Side-chain changes in a minibinder against an Escherichia coli ParE-like toxin

The target, from an E. coli ParE-like toxin domain-containing protein: MNLTPELILPRHIPPARICARAREYLTAWAWGELRASCIQPHRRLVIRITPRWRLLSRDSGQRWHLMTHETYNTARRKK

The starting 94-residue minibinder: MNKRELLELIREARRLLEEPTEKNMKQVTKIFFRIEAEMIDMGFSKEALKRFASLIQSMVAIVFAAGKNFSKRDVRRLRKIVDKAEEIIRAYQQ

Predicted starting complex, target first:
Amino acid sequence: MNLTPELILPRHIPPARICARAREYLTAWAWGELRASCIQPHRRLVIRITPRWRLLSRDSGQRWHLMTHETYNTARRKK
Amino acid sequence: MNKRELLELIREARRLLEEPTEKNMKQVTKIFFRIEAEMIDMGFSKEALKRFASLIQSMVAIVFAAGKNFSKRDVRRLRKIVDKAEEIIRAYQQ
């Protein structure tokens, strides 16, 4: 079990409250208190923080990229 | 937020470790999440932020493994983590 998944911040640093919320959500996910969405066919995990912010993992939850919704829509289509 | 206020959060975290209940332990992790977010906003270096994130990782691992029963070793390890976090904050120059 990955108790403290890696959080990778984007080039433009998000607001402090979003970064703190991302840490909180990833901790909850790692402890089994929050479920991530599984995106097919690429087998990726997604957590929605707010309408504008997403966490995306491409490696089953070991590393999570914090990004805007706009960036997420582009990133989700890549393999 | 400023350096003095970050050190106040460190002091609160240290105080909570004096009574290492599950509730207090969870609060210490939340304090660290808040400190990290403020460090990012204040423009701490990437090296400092990486080091602090590693401390959060260690802290969460200890908290999860201990559950409701904190050994003397667990508390000592958490105090060391708080000390290292303070060191990072005190080294900050604006």
């Amino acid at each position: 079990m990955n108790l403290t998944p890696e959080l990778i911040l984007p080039r433009h640093i998000p607001p402090a409250r979003i970064c703190a919320r991302a840490r909180e959500y990833l901790t909850a996910w790692a402890w089994g208190e929050l479920r991530a969405s599984c995106i097919q066919p690429h087998r990726r995990l997604v957590i929605r923080i707010t309408p504008r912010w997403r966490l995306l993992s491409r490696d089953s939850g070991q590393r999570w990229h914090l990004m805007t919704h706009e960036t997420y829509n582009t990133a989700r289509r890549k393999k | 937020m400023n350096k003095r206020e970050l050190l106040e959060l460190i002091r609160e975290a240290r105080r909570l470790l004096e009574e290492p209940t599950e509730k207090n332990m969870k609060q210490v992790t939340k304090i660290f999440f808040r400190i990290e977010a403020e460090m990012i906003d204040m423009g701490f270096s990437k090296e400092a932020l990486k080091r602090f994130a590693s401390l959060i990782q260690s802290m969460v691992a200890i908290v999860f493994a201990a559950g409701k029963n904190f050994s003397k070793r667990d508390v000592r390890r958490l105090r060391k983590i708080v000390d290292k976090a303070e060191e990072i904050i005190r080294a900050y120059q604006q």

The site combined the target's extended N-terminal stretch, roughly N2 to P15, with a helical face running from A16 to W31. From binder helix 2, F33 lay against target R23, E24 and T27, E36 formed a salt bridge with R23, A37 met A16 and A20, and I40 met I13. From helix 3, Q57 touched target T4, while V60, V63 and F64 gathered around W31. All structures and binding effects here came from modelling, so experiments might show otherwise.

Each mutant was built on the current lead and compared with it. Mutations always refer to the binder.

F64I was predicted to improve binding greatly. In helix 3, the phenylalanine had reached target M1, L3 and W31, whereas isoleucine kept only W31. Binder V60 left W31, but I56 gained contact with target R23, and Q57 met E6 and hydrogen-bonded to the T4 backbone. The smaller side chain may have let the helix settle more favorably. This mutant became the current lead.

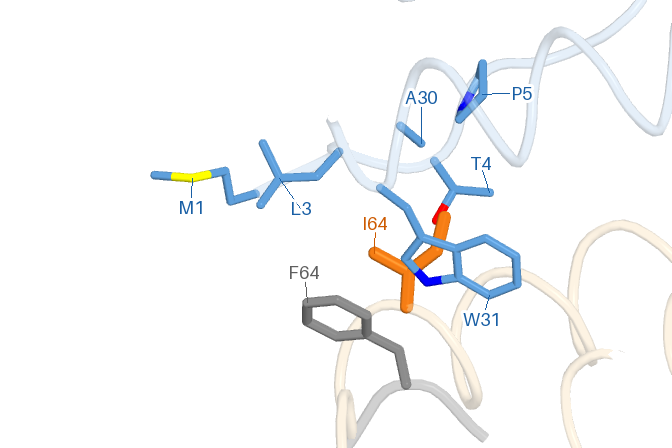
F64I near target M1, L3, T4 and W31, with the old side chain in gray, the new one in orange and target residues in blue. These views use one predicted model apiece and draw its polar contacts as dashes; the text goes by what most predictions agree on, which may be fewer bonds.

F33A with E36Y was expected to be a far weaker binder. The model could not place it reliably, so its contacts were unknown. The mutations removed both the ring that had covered target R23, E24 and T27 and the carboxylate that had paired with R23. Either loss could have mattered.

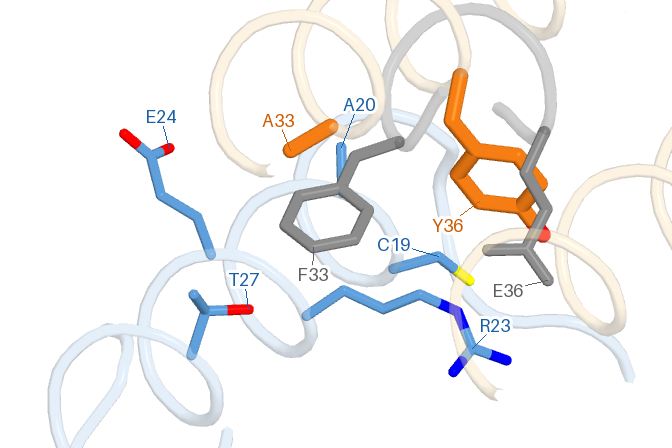
F33A and E36Y beside target C19, R23, E24 and T27.

Combining K26R and Q57S was predicted to impair binding severely. In helix 2, arginine preserved the lysine's contact with target W31 and its salt bridge to target E33. Serine only grazed T4, giving up the glutamine's backbone hydrogen bond and its contact with E6. A side chain too short to reach the target was the likelier cause, though it was not tested alone.

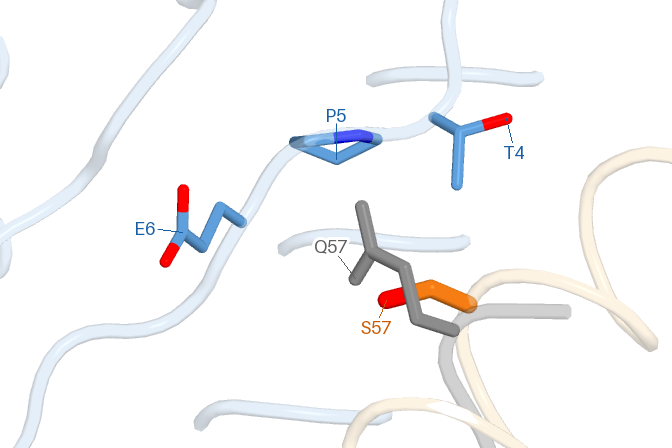
Q57S with target T4, P5 and E6.

F33A paired with I56V was a much poorer predicted binder. Valine still met target R23, but alanine kept only R23 of the ring's partners, leaving E24 and T27. Binder Q57 also lost its hydrogen bond to T4. New contacts from binder A37 and D41 to target A20 and A16 apparently could not make up for these losses.

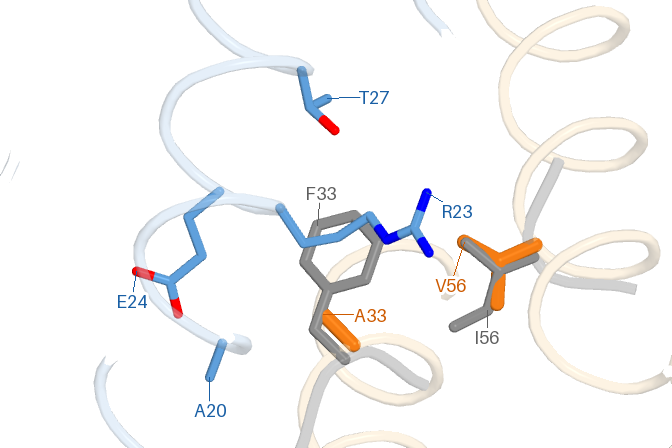
F33A and I56V near target R23, E24 and T27.

K26Y, D41S and A61P together were expected to reduce affinity sharply. No dependable binding arrangement emerged. Binder K26 had engaged target W31 and E33, D41 had skimmed A16, and A61 had rested against T4. Proline lacks the backbone NH needed for helical hydrogen bonding and may have distorted helix 3, but its effect was not separated from the others.

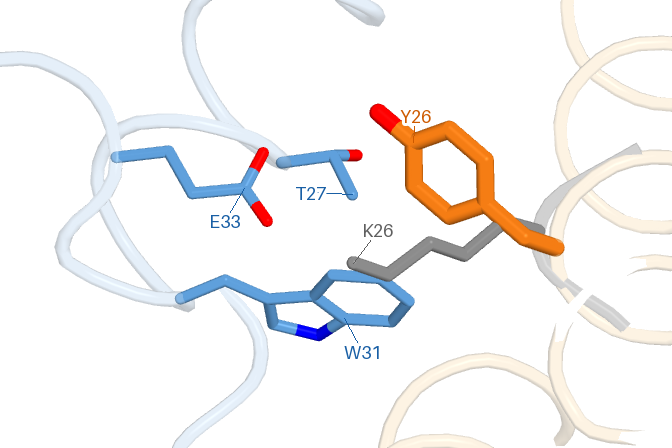
K26Y with target T27, W31 and E33.

K50Y with A65R was predicted to improve binding. Neither helix 3 position had made a steady contact before; afterwards the tyrosine still made none, and the arginine only brushed target N2. Elsewhere, binder K46 gained a hydrogen bond to the target R11 backbone, Q57 moved its backbone bond from T4 to P5, and I64 met T4 as V60 left it. The benefit therefore seemed indirect. Both mutations entered the current lead.

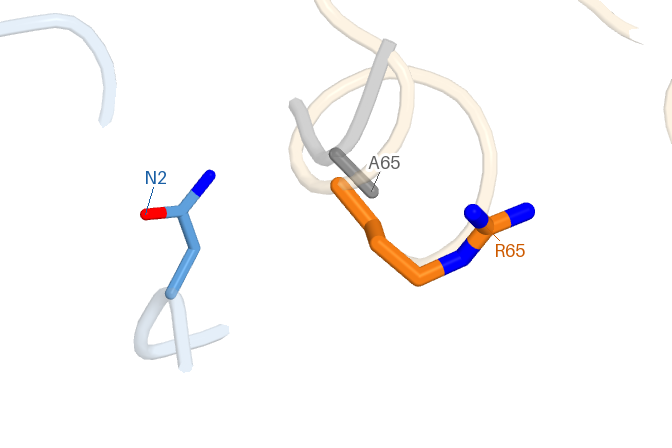
A65R beside target N2.

The K26Y and K46T mutant was expected to be a weaker binder. Tyrosine lay against target T27 and W31 but could not keep the salt bridge to target E33. The short threonine lost the lysine's hydrogen bond to the R11 backbone and scarcely reached I13. Binder F33 and Q57 also lost contacts, and a new one between binder L49 and target I13 apparently did not compensate.

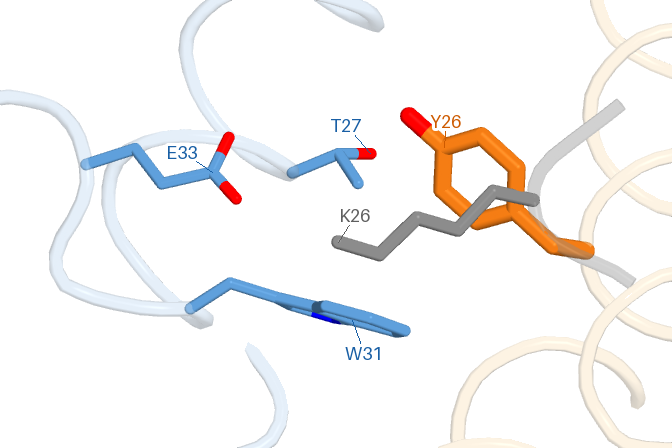
K26Y near target T27, W31 and E33.

K30R, F33Y and R65V were together predicted to impair binding. Position 30 lost its faint contact with target E24, and valine at 65 brushed N2 as arginine had. Tyrosine kept the phenylalanine's partners and added a hydrogen bond to target T27. These contacts did not explain the decline, though an added hydrogen bond need not help, since both partners must first give up water.

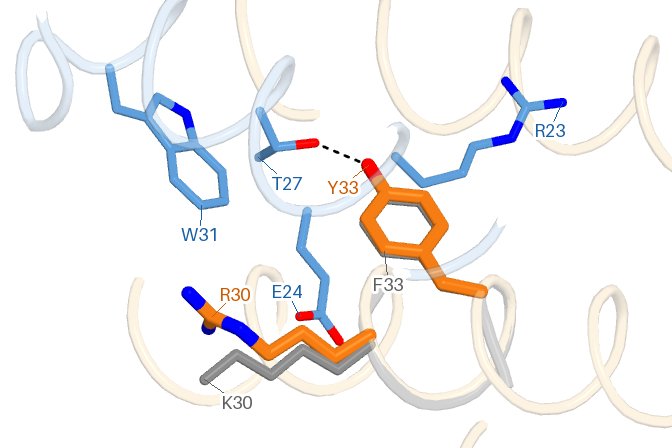
F33Y and K30R with target R23, E24, T27 and W31.

I56V, Q57N and E87K together were expected to enhance affinity. Valine retained target R23, and position 87, in helix 4, stayed away from the interface. Asparagine kept the contact with target E6 and traded the glutamine's bond to the P5 backbone for hydrogen bonds to the L7 backbone and R23. Its shorter amide thus linked the target's strand and helix, a plausible but unisolated source of the gain.

Binder E36 also met target C19, and K46 and L49 met I13, although K26 lost its salt bridge and I64 left A30. All three mutations were carried into the current lead. Since I56V was among them, F33A looked the more likely cause of their earlier joint decline.

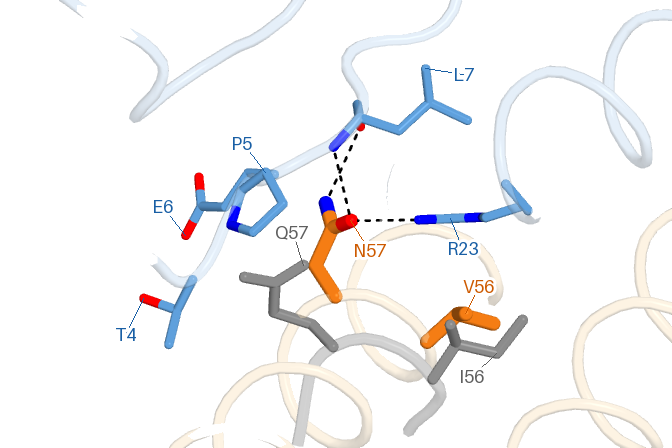
Q57N and I56V among target P5, E6, L7 and R23.

F33Y with A53K was a far poorer predicted binder. Tyrosine again added a hydrogen bond to target T27. In helix 3, lysine kept the alanine's contact with target L9, but the position lost its backbone hydrogen bond to R23. Binder Y50 lost a bond to the R11 backbone that it made in the current lead, and E36 left C19. The long, charged lysine may have crowded a tight spot, though the tyrosine could also have contributed.

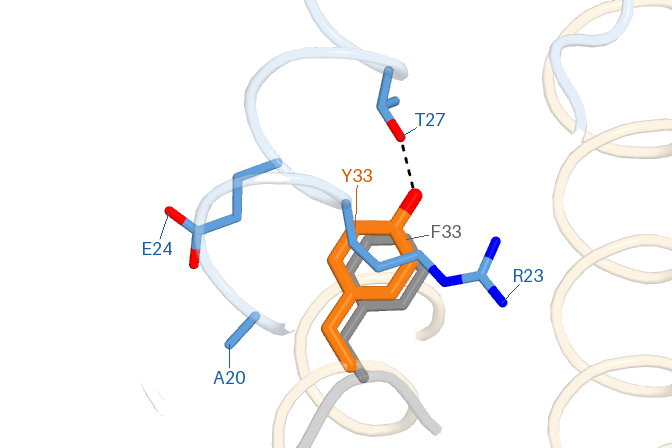
F33Y against target R23, E24 and T27.

E36D plus V60H was expected to reduce affinity. Aspartate kept the salt bridge to target R23 but no longer reached C19. Histidine retained the valine's contact with target T27 and added a hydrogen bond. Meanwhile binder K26, F33 and A37 lost W31, T27 and A16, respectively, suggesting that the shorter acid or the bulkier ring had disturbed the seating of helix 2.

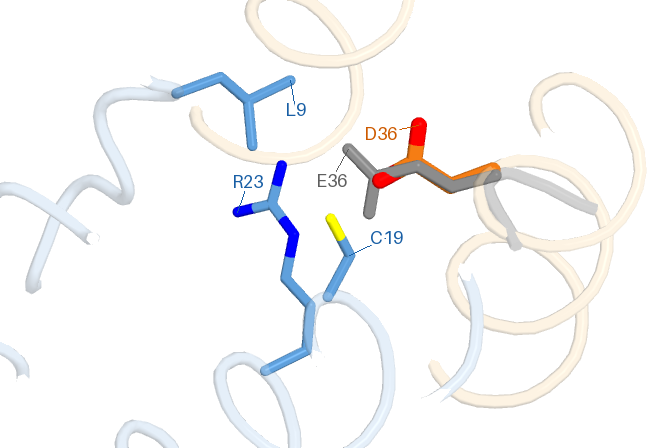
E36D with target L9, C19 and R23.

D41E was predicted to leave binding essentially unchanged. The longer glutamate turned a glancing contact with target A16 into a fuller one while keeping the charge. That extra contact seemed to be worth little, and the mutation was not kept.

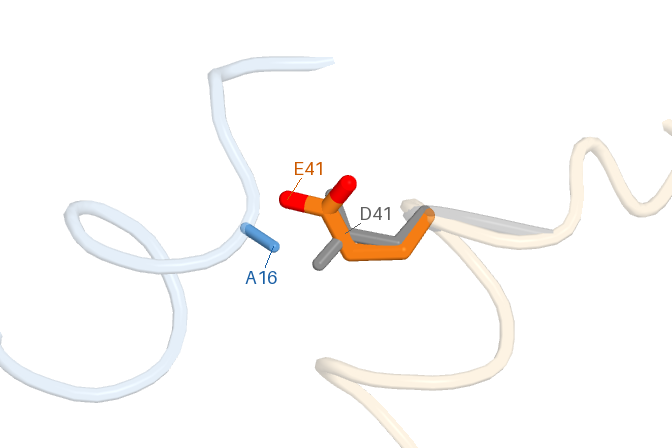
D41E beside target A16.

E36I alone was predicted to impair binding. Isoleucine lost both the salt bridge to target R23 and the contact with C19, and only skimmed A20. The binder shifted: its T29 and K30 met target W31 and K26 regained its salt bridge, while A37 left A16 and I40 left I13 and C19. The glutamate thus appeared to help hold helix 2 in position.

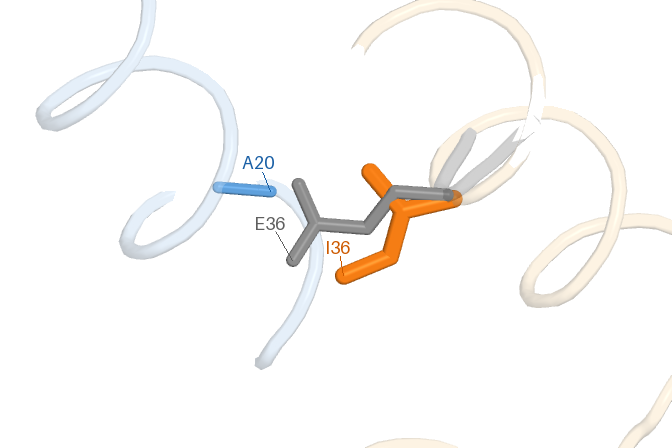
E36I near target A20, with the old binder laid onto the new pose.

A37I, D41T and K46Y made a poorer predicted binder. Isoleucine extended the alanine's contact with target A16 to C19 and A20, while threonine still only grazed A16. Tyrosine moved the lysine's backbone hydrogen bond from R11 to L9 and lay along P10, R11 and I13. However, binder F33 lost target E24 and T27, and E36 lost C19. The added bulk may have propped helix 2 away from the target.

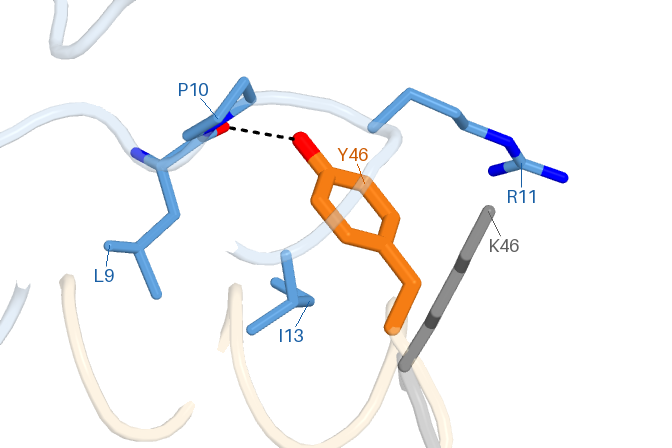
K46Y along target L9, P10, R11 and I13.

With D41S and R65P, expected affinity stayed about the same. Serine skimmed target A16 as aspartate had, and proline kept the contact that arginine made with T4 in the current lead. Binder A61 and I64 left T4, and F33 left T27, at no evident net cost. Proline was perhaps tolerated because position 65 lay near the end of helix 3. Neither mutation was retained.

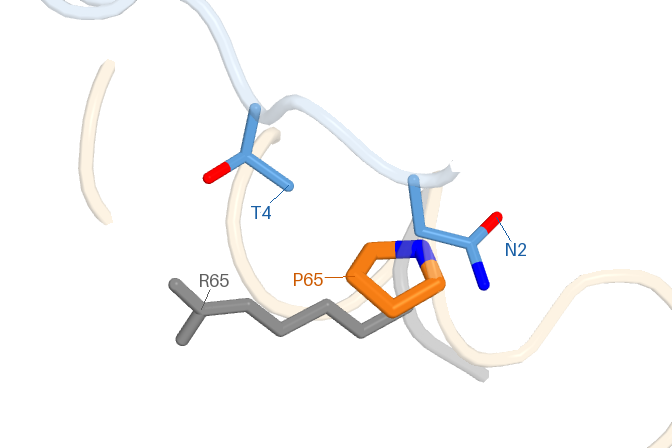
R65P near target N2 and T4.

L49M with I64E was a comparable predicted binder and did not replace the current lead. Methionine met target I13 as leucine had, and glutamate met T4 as isoleucine had, suggesting that position 64 did not need to be hydrophobic. Binder K26 lost target W31, and F33 lost E24 and T27, so such losses alone could not account for the declines in other mutants.

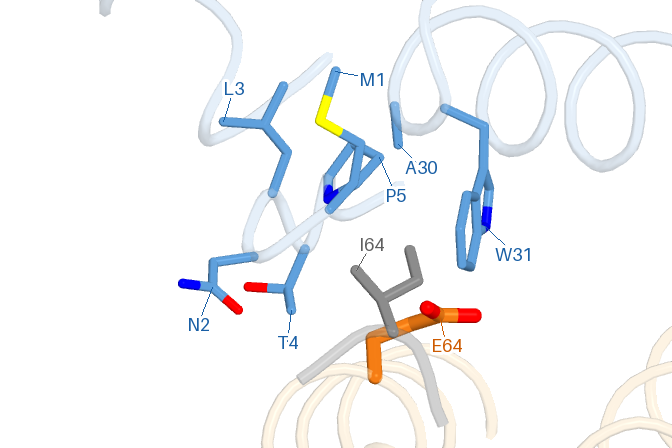
I64E among target L3, T4, P5 and W31.

V56L with N57D was expected to be a much weaker binder. Leucine still touched target R23. Aspartate kept the hydrogen bond to the L7 backbone and formed a salt bridge with R23, but brought a negative charge close to target E6. Binder E36, K46 and Y50 also lost interactions with C19, I13 and R11, respectively. Repulsion may have outweighed the new salt bridge, though the larger leucine could have contributed.

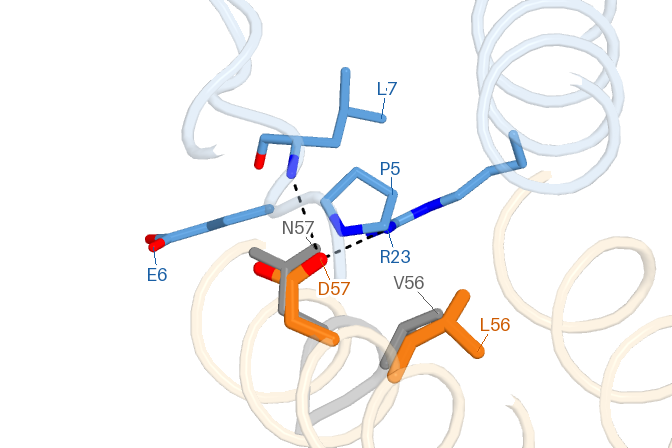
N57D and V56L with target E6, L7 and R23.

The best design carried K50Y, I56V, Q57N, F64I, A65R and E87K. It had a confidently modelled interface and was expected to be a far stronger binder than the start.

Its sequence: MNKRELLELIREARRLLEEPTEKNMKQVTKIFFRIEAEMIDMGFSKEALYRFASLVNSMVAIVIRAGKNFSKRDVRRLRKIVDKAEKIIRAYQQ

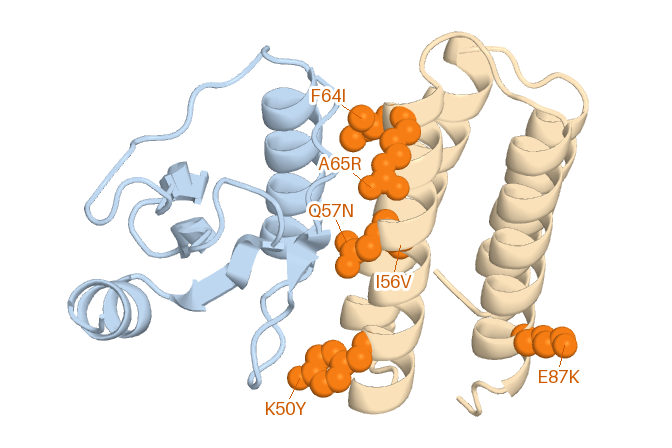
The final complex, with the target in pale blue, the binder in pale orange and side chains that differ from the start as orange spheres.

The predictions favored a binder that surrounded target R23 while holding the neighboring extended stretch. On helix 2, that meant phenylalanine at 33 over R23, glutamate at 36 to pair with R23 and reach C19, and a small A37 beside A16, with I40 covering I13, A16 and C19. On helix 3, it meant alanine at 53, valine at 56 and a neutral asparagine at 57 linking the L7 backbone to R23. Binder K46 and Y50 hydrogen-bonded to the backbone of the target's P10–R11 loop and, with L49, enclosed I13. Position 64 favored isoleucine over phenylalanine, while positions 41, 49, 64 and 65 accepted some variety.

The predictions argued against removing the acid at 36. With less certainty, because the mutations came in groups, they also disfavored alanine or tyrosine at 33, replacing K26 or K46, added bulk at 37, 53 or 60, serine at 57, a negative charge beside target E6, and proline within helix 3 at 61.